The starting design is a nanobody (VHH) that rests all three of its binding loops, CDR1, CDR2 and CDR3, against a DUF4168 domain-containing protein from Flavobacteriales. The target sequence may be just one domain of that protein.

Target: MKKLFLTLTLALASTALFAQIPSMNSMGIDPGKQTDMLMEQLASKIDMSDEQVAKMTDIHNEFFKAADKIVESGTMEQMNKLMGEKDSKVQSLLSKEDFIKYKEVTKQSTGALLDKMRKKSKE

Starting design: QVQLQESGGGLVQSGGSLRLSCAASRNNFALVEMGWYRQAPGNQRELVASIRSNRTTKYVDSVKGRFTISRDIAENTVYLQMNSLNPEDTAVYYCKGTSVFSGRRTSYWGKGTQVTVSS

Predicted starting complex, target first:
Amino acid sequence: MKKLFLTLTLALASTALFAQIPSMNSMGIDPGKQTDMLMEQLASKIDMSDEQVAKMTDIHNEFFKAADKIVESGTMEQMNKLMGEKDSKVQSLLSKEDFIKYKEVTKQSTGALLDKMRKKSKE
Amino acid sequence: QVQLQESGGGLVQSGGSLRLSCAASRNNFALVEMGWYRQAPGNQRELVASIRSNRTTKYVDSVKGRFTISRDIAENTVYLQMNSLNPEDTAVYYCKGTSVFSGRRTSYWGKGTQVTVSS
Repeated sequence: MKKLFLTLTLALASTALFAQIPSMNSMGIDPGKQTDMLMEQLASKIDMSDEQVAKMTDIHNEFFKAADKIVESGTMEQMNKLMGEKDSKVQSLLSKEDFIKYKEVTKQSTGALLDKMRKKSKE
Repeated sequence: QVQLQESGGGLVQSGGSLRLSCAASRNNFALVEMGWYRQAPGNQRELVASIRSNRTTKYVDSVKGRFTISRDIAENTVYLQMNSLNPEDTAVYYCKGTSVFSGRRTSYWGKGTQVTVSS
């Protein structure tokens, strides 16, 4: 009975087609689109002023553009430096509490960029 | 442009209930926050309740425990269940929606619906 229930639960989980919807990384290679998606996700958790939205958008447009170049022809050291510079700008713009939320929201995309760099270094 | 259409206002006796609805006309942009504001004659418009797309809510103290905000994200619709109404809840209730896109935060307002609570 419990094994049948677990099987039914897995079948119901497989009907959640949204688990197979492309992730933010797989949908957008365009820096501007990646920024728009991130900003929408952030705005669902952080109450940002008009000025904060504009500045955060500029920061991330430049970040994703530079990150794409580093993935293509750069080094892990350059990527780590870029991520640190981006975080420093965001930290100066957000409250302490909102910066914590920002880091939680960006954790998955940060990991994906680092994984791309690791794969390129093994080629 | 997003247009917001409120419904469900009216006249109700003290202690009664009303349910407000607000539907957004467009689905091209996600509304990251939707909410209800109210304005009584001679007063400034004040927040009543808001709900984000992650379903986090906020309420003004005077309505906590009596009002419940909810949303149907797929239908771009927000609801306000108003219970235990009293005459001080009498106001025009406005729906607000907020989008974030291309570096801009844009707010959209409905035209309002009158709620009148008689003693």

Every structure and outcome here comes from computation, and no affinity has been measured. Residues are numbered sequentially along each chain, not by an antibody scheme.

The site consists of helical surface and a target loop running from I46 to S49. In CDR1, V32 lies against the target's A43, while E33 sits near the like charge of the target's D47. In CDR2, R52 hydrogen-bonds to the target backbone at A43, S44 and I46, and N54 does so at S44. In CDR3, V100 rests on the target's M39 and A43, the backbone of S102 bonds to the target's D36, and R105 forms a salt bridge with the target's D50 while leaning on its V53.

All swaps are in the binder. Each mutant is compared with the parent, meaning the best design so far.

Problem: What does R105→K do in CDR3?

Solution: The mutant is expected to be a stronger binder and becomes the parent. Arginine paired with the target's D50 and lay against V53. Lysine pairs with the target's D47, hydrogen-bonds to its M48 backbone and rests against D50. The compact amine may fit this acidic loop better than arginine's broad tip.

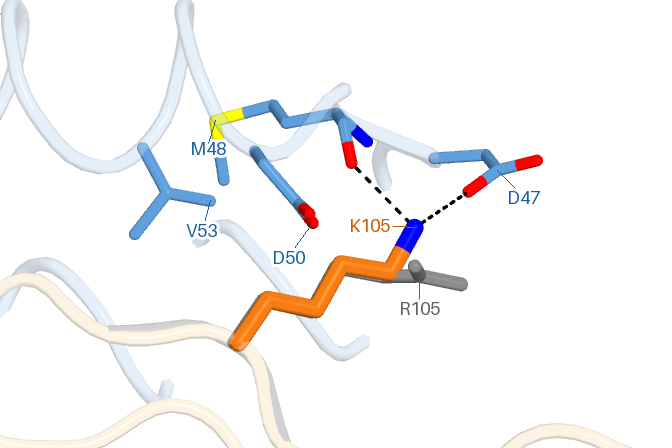
R105→K beside the target's D47, M48, D50 and V53, with the old side chain gray, the new one orange and target residues blue. The close-ups each come from a single predicted structure, whose polar contacts are dashed; the text follows the consensus of the predictions, so the two can differ.

Problem: How does N54→S + G103→M, spanning CDR2 and CDR3, compare?

Solution: A much weaker binder is expected, so the parent stays. N54 bonded to the target's S44 backbone, and G103 only grazed its V53, A54 and T57. The mutant cannot be placed reliably. Serine may be too short, or methionine too bulky, but the two effects cannot be separated.

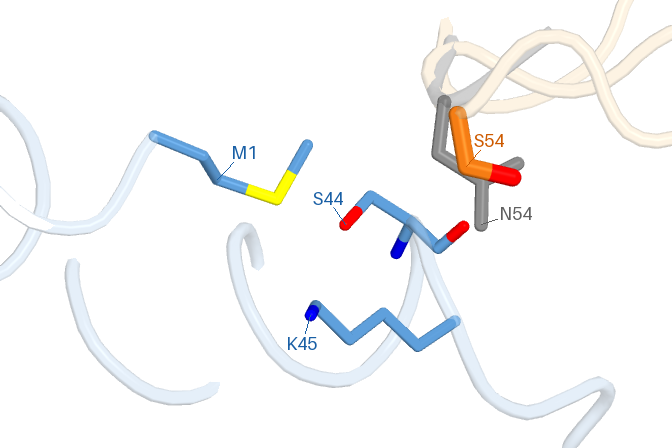
N54→S near the target's S44 and K45, with the mutant laid onto the parent's pose.

Problem: What follows from S53→V in CDR2?

Solution: This is expected to be a weaker binder and is dropped. Serine only brushed the target's S44, whereas valine presses against it. More contact need not help: a branched side chain may crowd the spot or restrict the loop's shape.

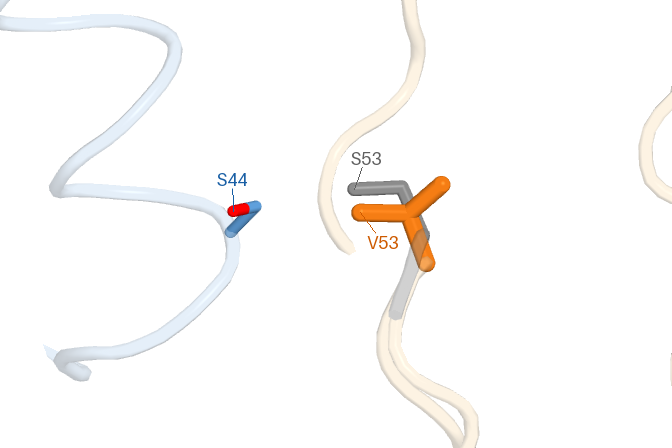
S53→V beside the target's S44.

Problem: How does CDR3 take F101→G + S102→Q?

Solution: The pair is expected to make a stronger binder, and both swaps carry forward. F101 lay against the target's D36, which glycine scarcely reaches. Q102 keeps serine's backbone hydrogen bond to that aspartate. Removing a greasy ring from beside a charge may help, as may a more flexible loop, but neither swap is tested alone.

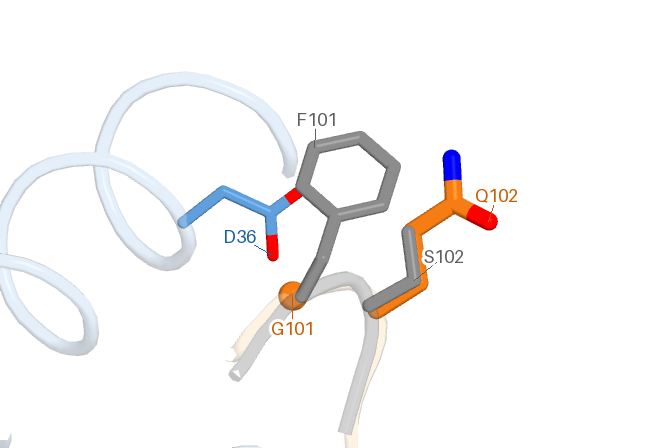
F101→G + S102→Q at the target's D36.

Problem: What about S53→T in CDR2 + V100→L in CDR3?

Solution: The parent stays, since this is expected to be a far weaker binder. Threonine, like serine, just skims the target's S44. V100 covered the target's M39 and A43, while leucine keeps M39 but trades A43 for V53. That shift could be costly, though threonine also shares the branching of the valine tried at 53.

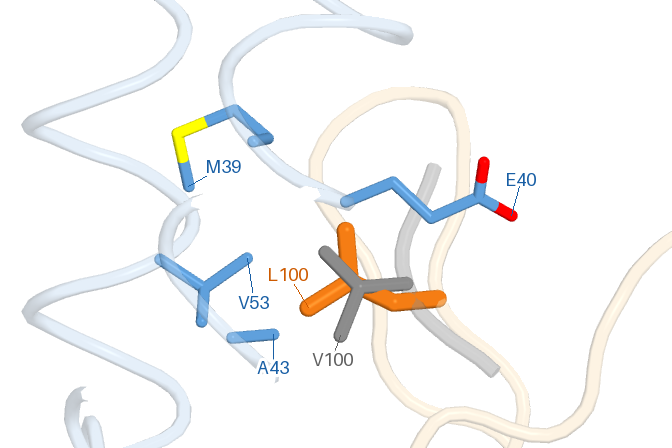
V100→L among the target's M39, E40, A43 and V53.

Problem: What happens with R104→T + K105→R in CDR3?

Solution: Expect a much weaker binder, with neither swap kept. Position 104 hardly meets the target's V53 either way. In this parent, K105 bonds to the target's M48 backbone and rests on D50 and V53. Arginine keeps the bond and forms a salt bridge with D50, but loses that packing. The binder's E33 also no longer sits by the target's D47. The result agrees with the earlier preference for lysine, although these contacts do not explain so large a drop.

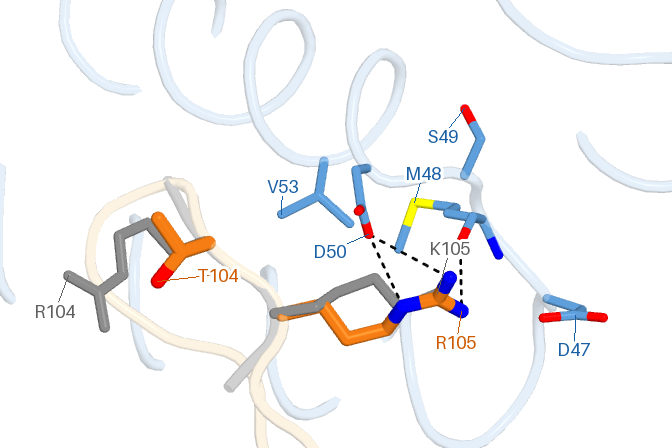
R104→T + K105→R near the target's D47 to D50 and V53.

Problem: Where does K105→M lead?

Solution: It gives what is expected to be a weaker binder, so lysine remains. Methionine lies along the target's S49, D50 and V53 but cannot make lysine's hydrogen bond to the M48 backbone. A similar length is apparently not enough without the charged, hydrogen-bonding tip.

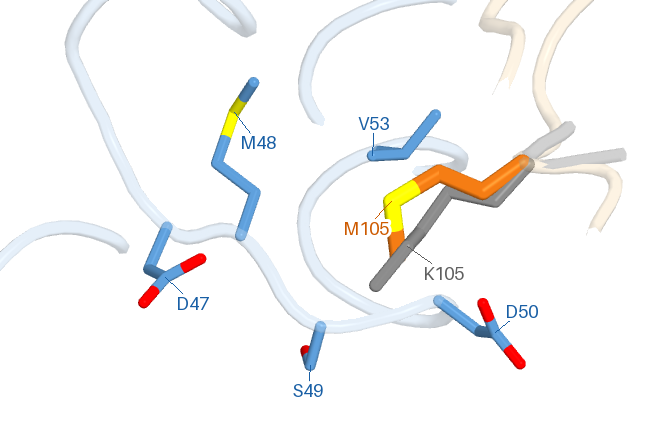
K105→M against the target's D47 to D50 and V53.

Problem: What is the effect of R52→P in CDR2 + K105→T in CDR3?

Solution: This mutant is expected to be a far weaker binder and is set aside. R52 bonded to the target backbone at A43 and I46 and paired with D47, while K105 held the target's M48 backbone. No dependable pose emerges without them. Both swaps remove positive charge from an acidic site, and proline may also distort CDR2.

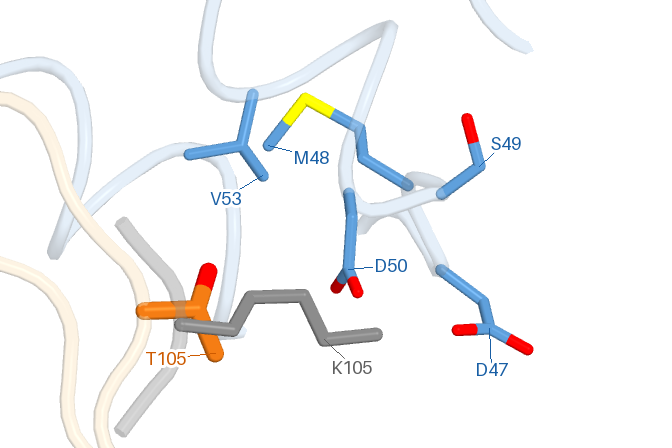
K105→T near the target's D47 to D50 and V53, with the mutant laid onto the parent's pose.

Problem: How does R104→I + K105→N fare in CDR3?

Solution: The expectation is a much weaker binder, leaving the parent in place. R104 had only a glancing contact with the target's V53, whereas K105 engaged its M48, D50 and V53. The mutant's position is uncertain. Asparagine may lack the reach and charge of lysine, but the loss of R104 could matter too.

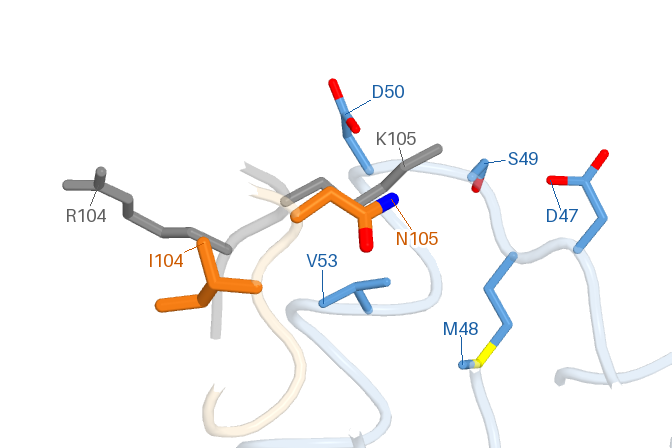
R104→I + K105→N near the target's D47 to D50 and V53, with the mutant laid onto the parent's pose.

Problem: What does S53→G do in CDR2?

Solution: A stronger binder is expected, and it becomes the parent. Glycine, like serine, makes little contact with the target's S44. The changes lie elsewhere: the binder's N54 now bonds to S44 backbone to backbone, replacing its earlier bond, and E33 is no longer close to the target's D47. Glycine probably lets CDR2 settle more comfortably, which also fits the poorer results of the valine and threonine mutants.

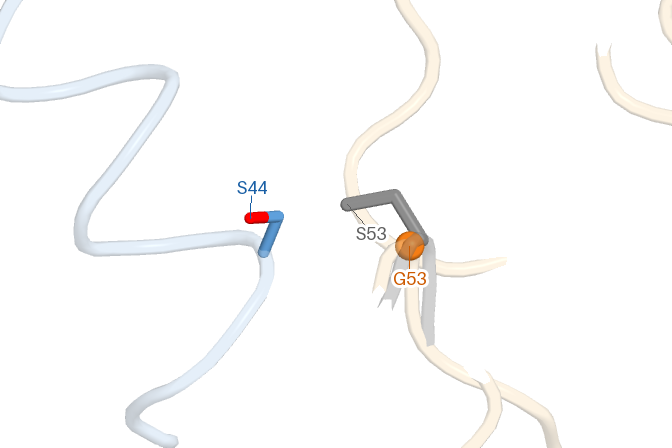
S53→G beside the target's S44, with the old binder laid onto the new pose.

Problem: What comes of E33→K in CDR1 + R52→L in CDR2?

Solution: Together they are expected to give a stronger binder, and both enter the parent. E33 had no steady contact, but K33 rests on the target's D47 and forms a salt bridge with it. L52 gives up arginine's bridge to D47 and its bonds to the target backbone, and lies along S44, K45, I46 and D47.

The binder also gains V32 packing on the target's S44, a backbone bond from G53 to S44, and a salt bridge from K105 to the target's D50. Lysine seems to take over the charge pairing while leucine supplies a close fit, so the credit belongs to the pair.

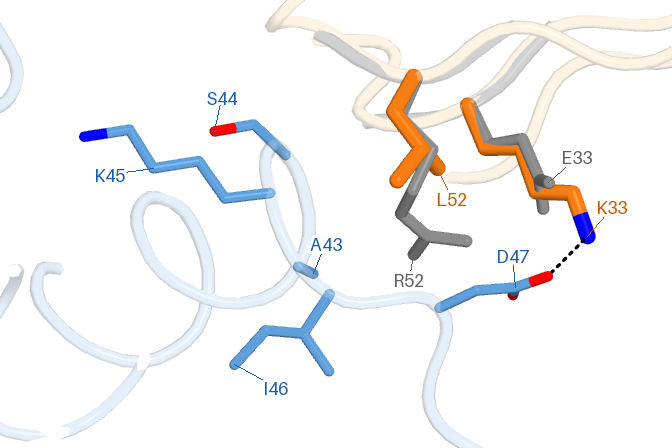
E33→K + R52→L along the target's A43 to D47, with the old binder laid onto the new pose.

Problem: How about L52→H in CDR2 + Q102→H in CDR3?

Solution: This one is expected to be a weaker binder and goes no further. H52 keeps contact with the target's S44 and K45 and hydrogen-bonds to D47, but loses leucine's packing on I46 and D47. H102 keeps the backbone bond to the target's D36 and adds another bond to it. Meanwhile the binder's K33 and K105 lose their packing, which may outweigh the new bonds.

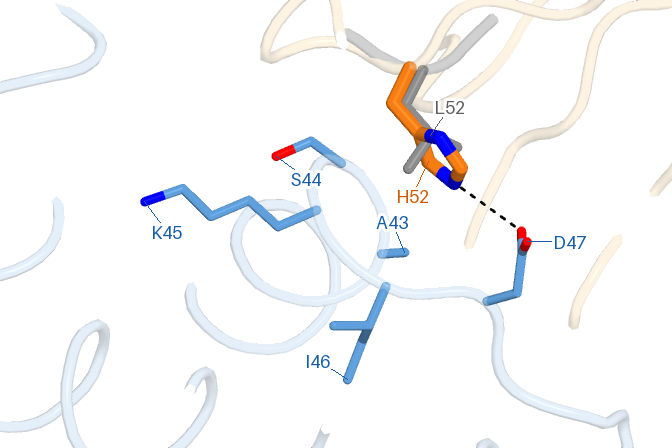
L52→H along the target's A43 to D47.

Problem: What results from N54→D in CDR2 + S99→T in CDR3?

Solution: The mutant is expected to bind about as well as the parent, which stays. D54 keeps asparagine's backbone bond to the target's S44 and its contact with K45. Neither serine nor threonine at 99 touches the target consistently, so little change makes sense.

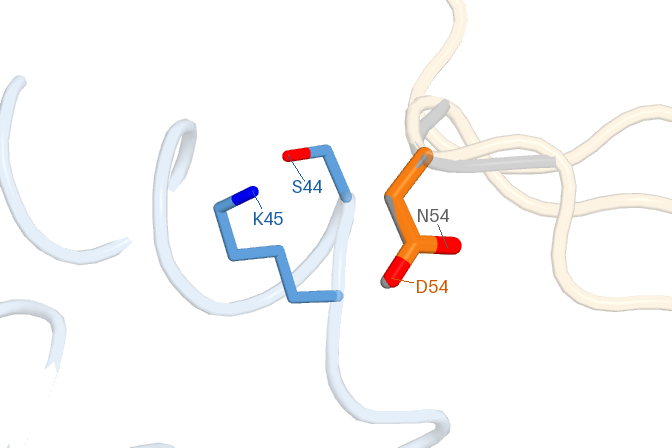
N54→D beside the target's S44 and K45.

Problem: How does CDR2 respond to L52→V + R55→F?

Solution: A weaker binder is the expected result, and neither swap is kept. Valine still meets the target's S44, K45 and D47 but misses I46, and the binder's N54 loses its hold on S44 and K45. Position 55 has no lasting contact with either side chain. Valine may be too short, though an indirect effect of R55→F remains possible.

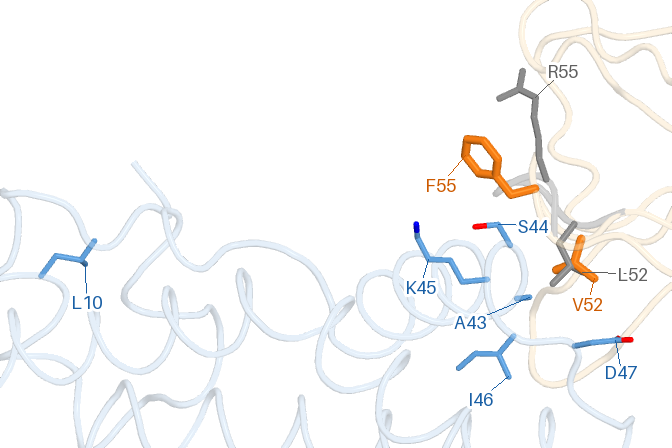
L52→V + R55→F, shown with the target's A43 to D47.

Problem: What does L52→E do?

Solution: It is expected to make a far weaker binder, so leucine stays. Leucine's packing along the target's S44 to D47 gives way to a negative charge beside D47. The binder also loses A30's contact with the target's E40, K33's packing on D47 and G53's bond to S44, while its R55 ends up near the target's positive K45. Repulsion and lost packing probably unsettle both CDR1 and CDR2.

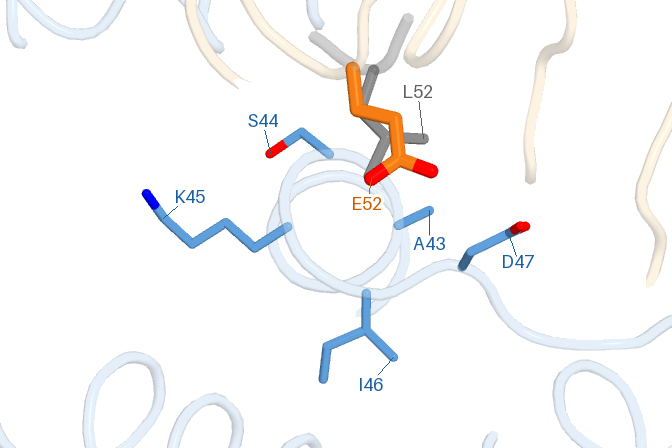
L52→E along the target's A43 to D47.

Problem: What is the outcome of F29→S in CDR1?

Solution: Expected binding is essentially unchanged, and the parent is retained. Phenylalanine had no steady target contact, and serine only grazes the target's E40. This position appears peripheral.

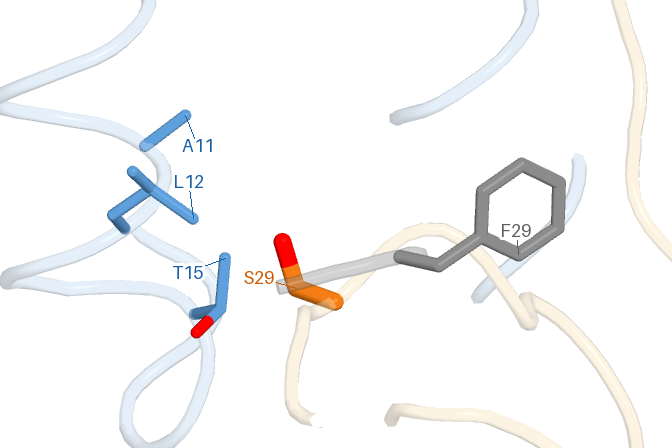
F29→S with the target's A11, L12 and T15, the old binder laid onto the new pose.

Problem: What does N54→D do on its own?

Solution: Neither a stronger nor a weaker binder is expected, so N54 remains. The backbone bond to the target's S44 and the contact with K45 persist, although the binder's V32 slips off S44. A bond between backbones can plausibly survive a swap of similarly shaped side chains, and the new charge forms no salt bridge with K45.

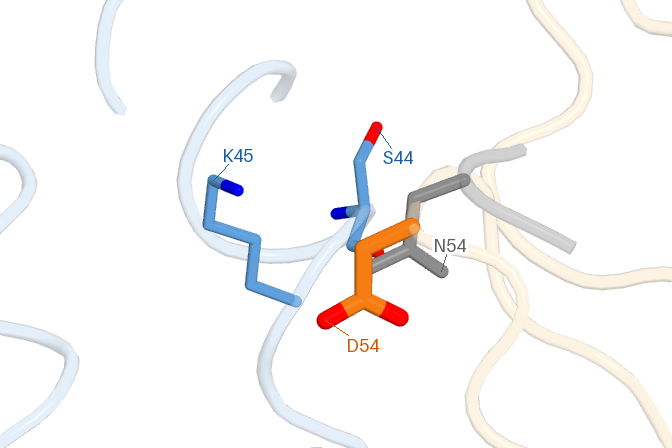
N54→D next to the target's S44 and K45.

The best design overall carries E33→K + R52→L + S53→G + F101→G + S102→Q + R105→K. It is expected to be a far stronger binder than the start, and its interface is predicted with confidence.

Final design: QVQLQESGGGLVQSGGSLRLSCAASRNNFALVKMGWYRQAPGNQRELVASILGNRTTKYVDSVKGRFTISRDIAENTVYLQMNSLNPEDTAVYYCKGTSVGQGRKTSYWGKGTQVTVSS

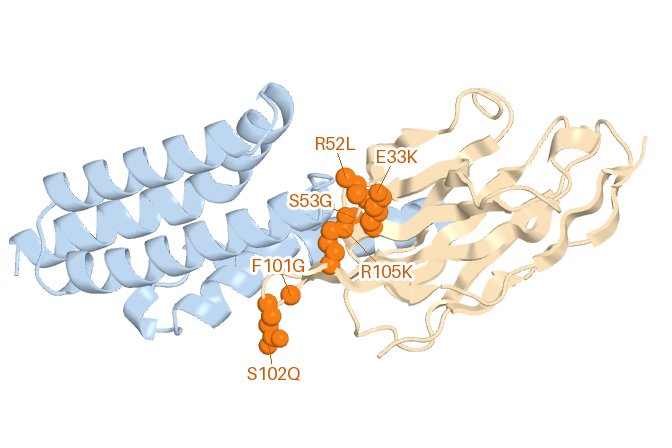
The final complex, with the target pale blue, the binder pale orange and side chains that differ from the start as orange spheres.

Against this target, the predictions favor positive charge facing the acidic D47 and D50. Binder K33 pairs with the first, and K105 pairs with the second while bonding to the target's M48 backbone and resting on V53. With K33 present, binder position 52 suits leucine, lying along the target's S44 to D47. Glycine is preferred at 53, where it joins asparagine or aspartate at 54 in backbone bonds to the target's S44.

The binder's small nonpolar A30, V32 and V100 cover the target helix around E40 and A43. G101 and Q102 are favored as a pair, with the backbone of 102 holding the target's D36.

The predictions argue against an acid at binder position 52, a branched side chain at 53 and replacing the lysine at 105. They also warn against trading close packing for extra hydrogen bonds.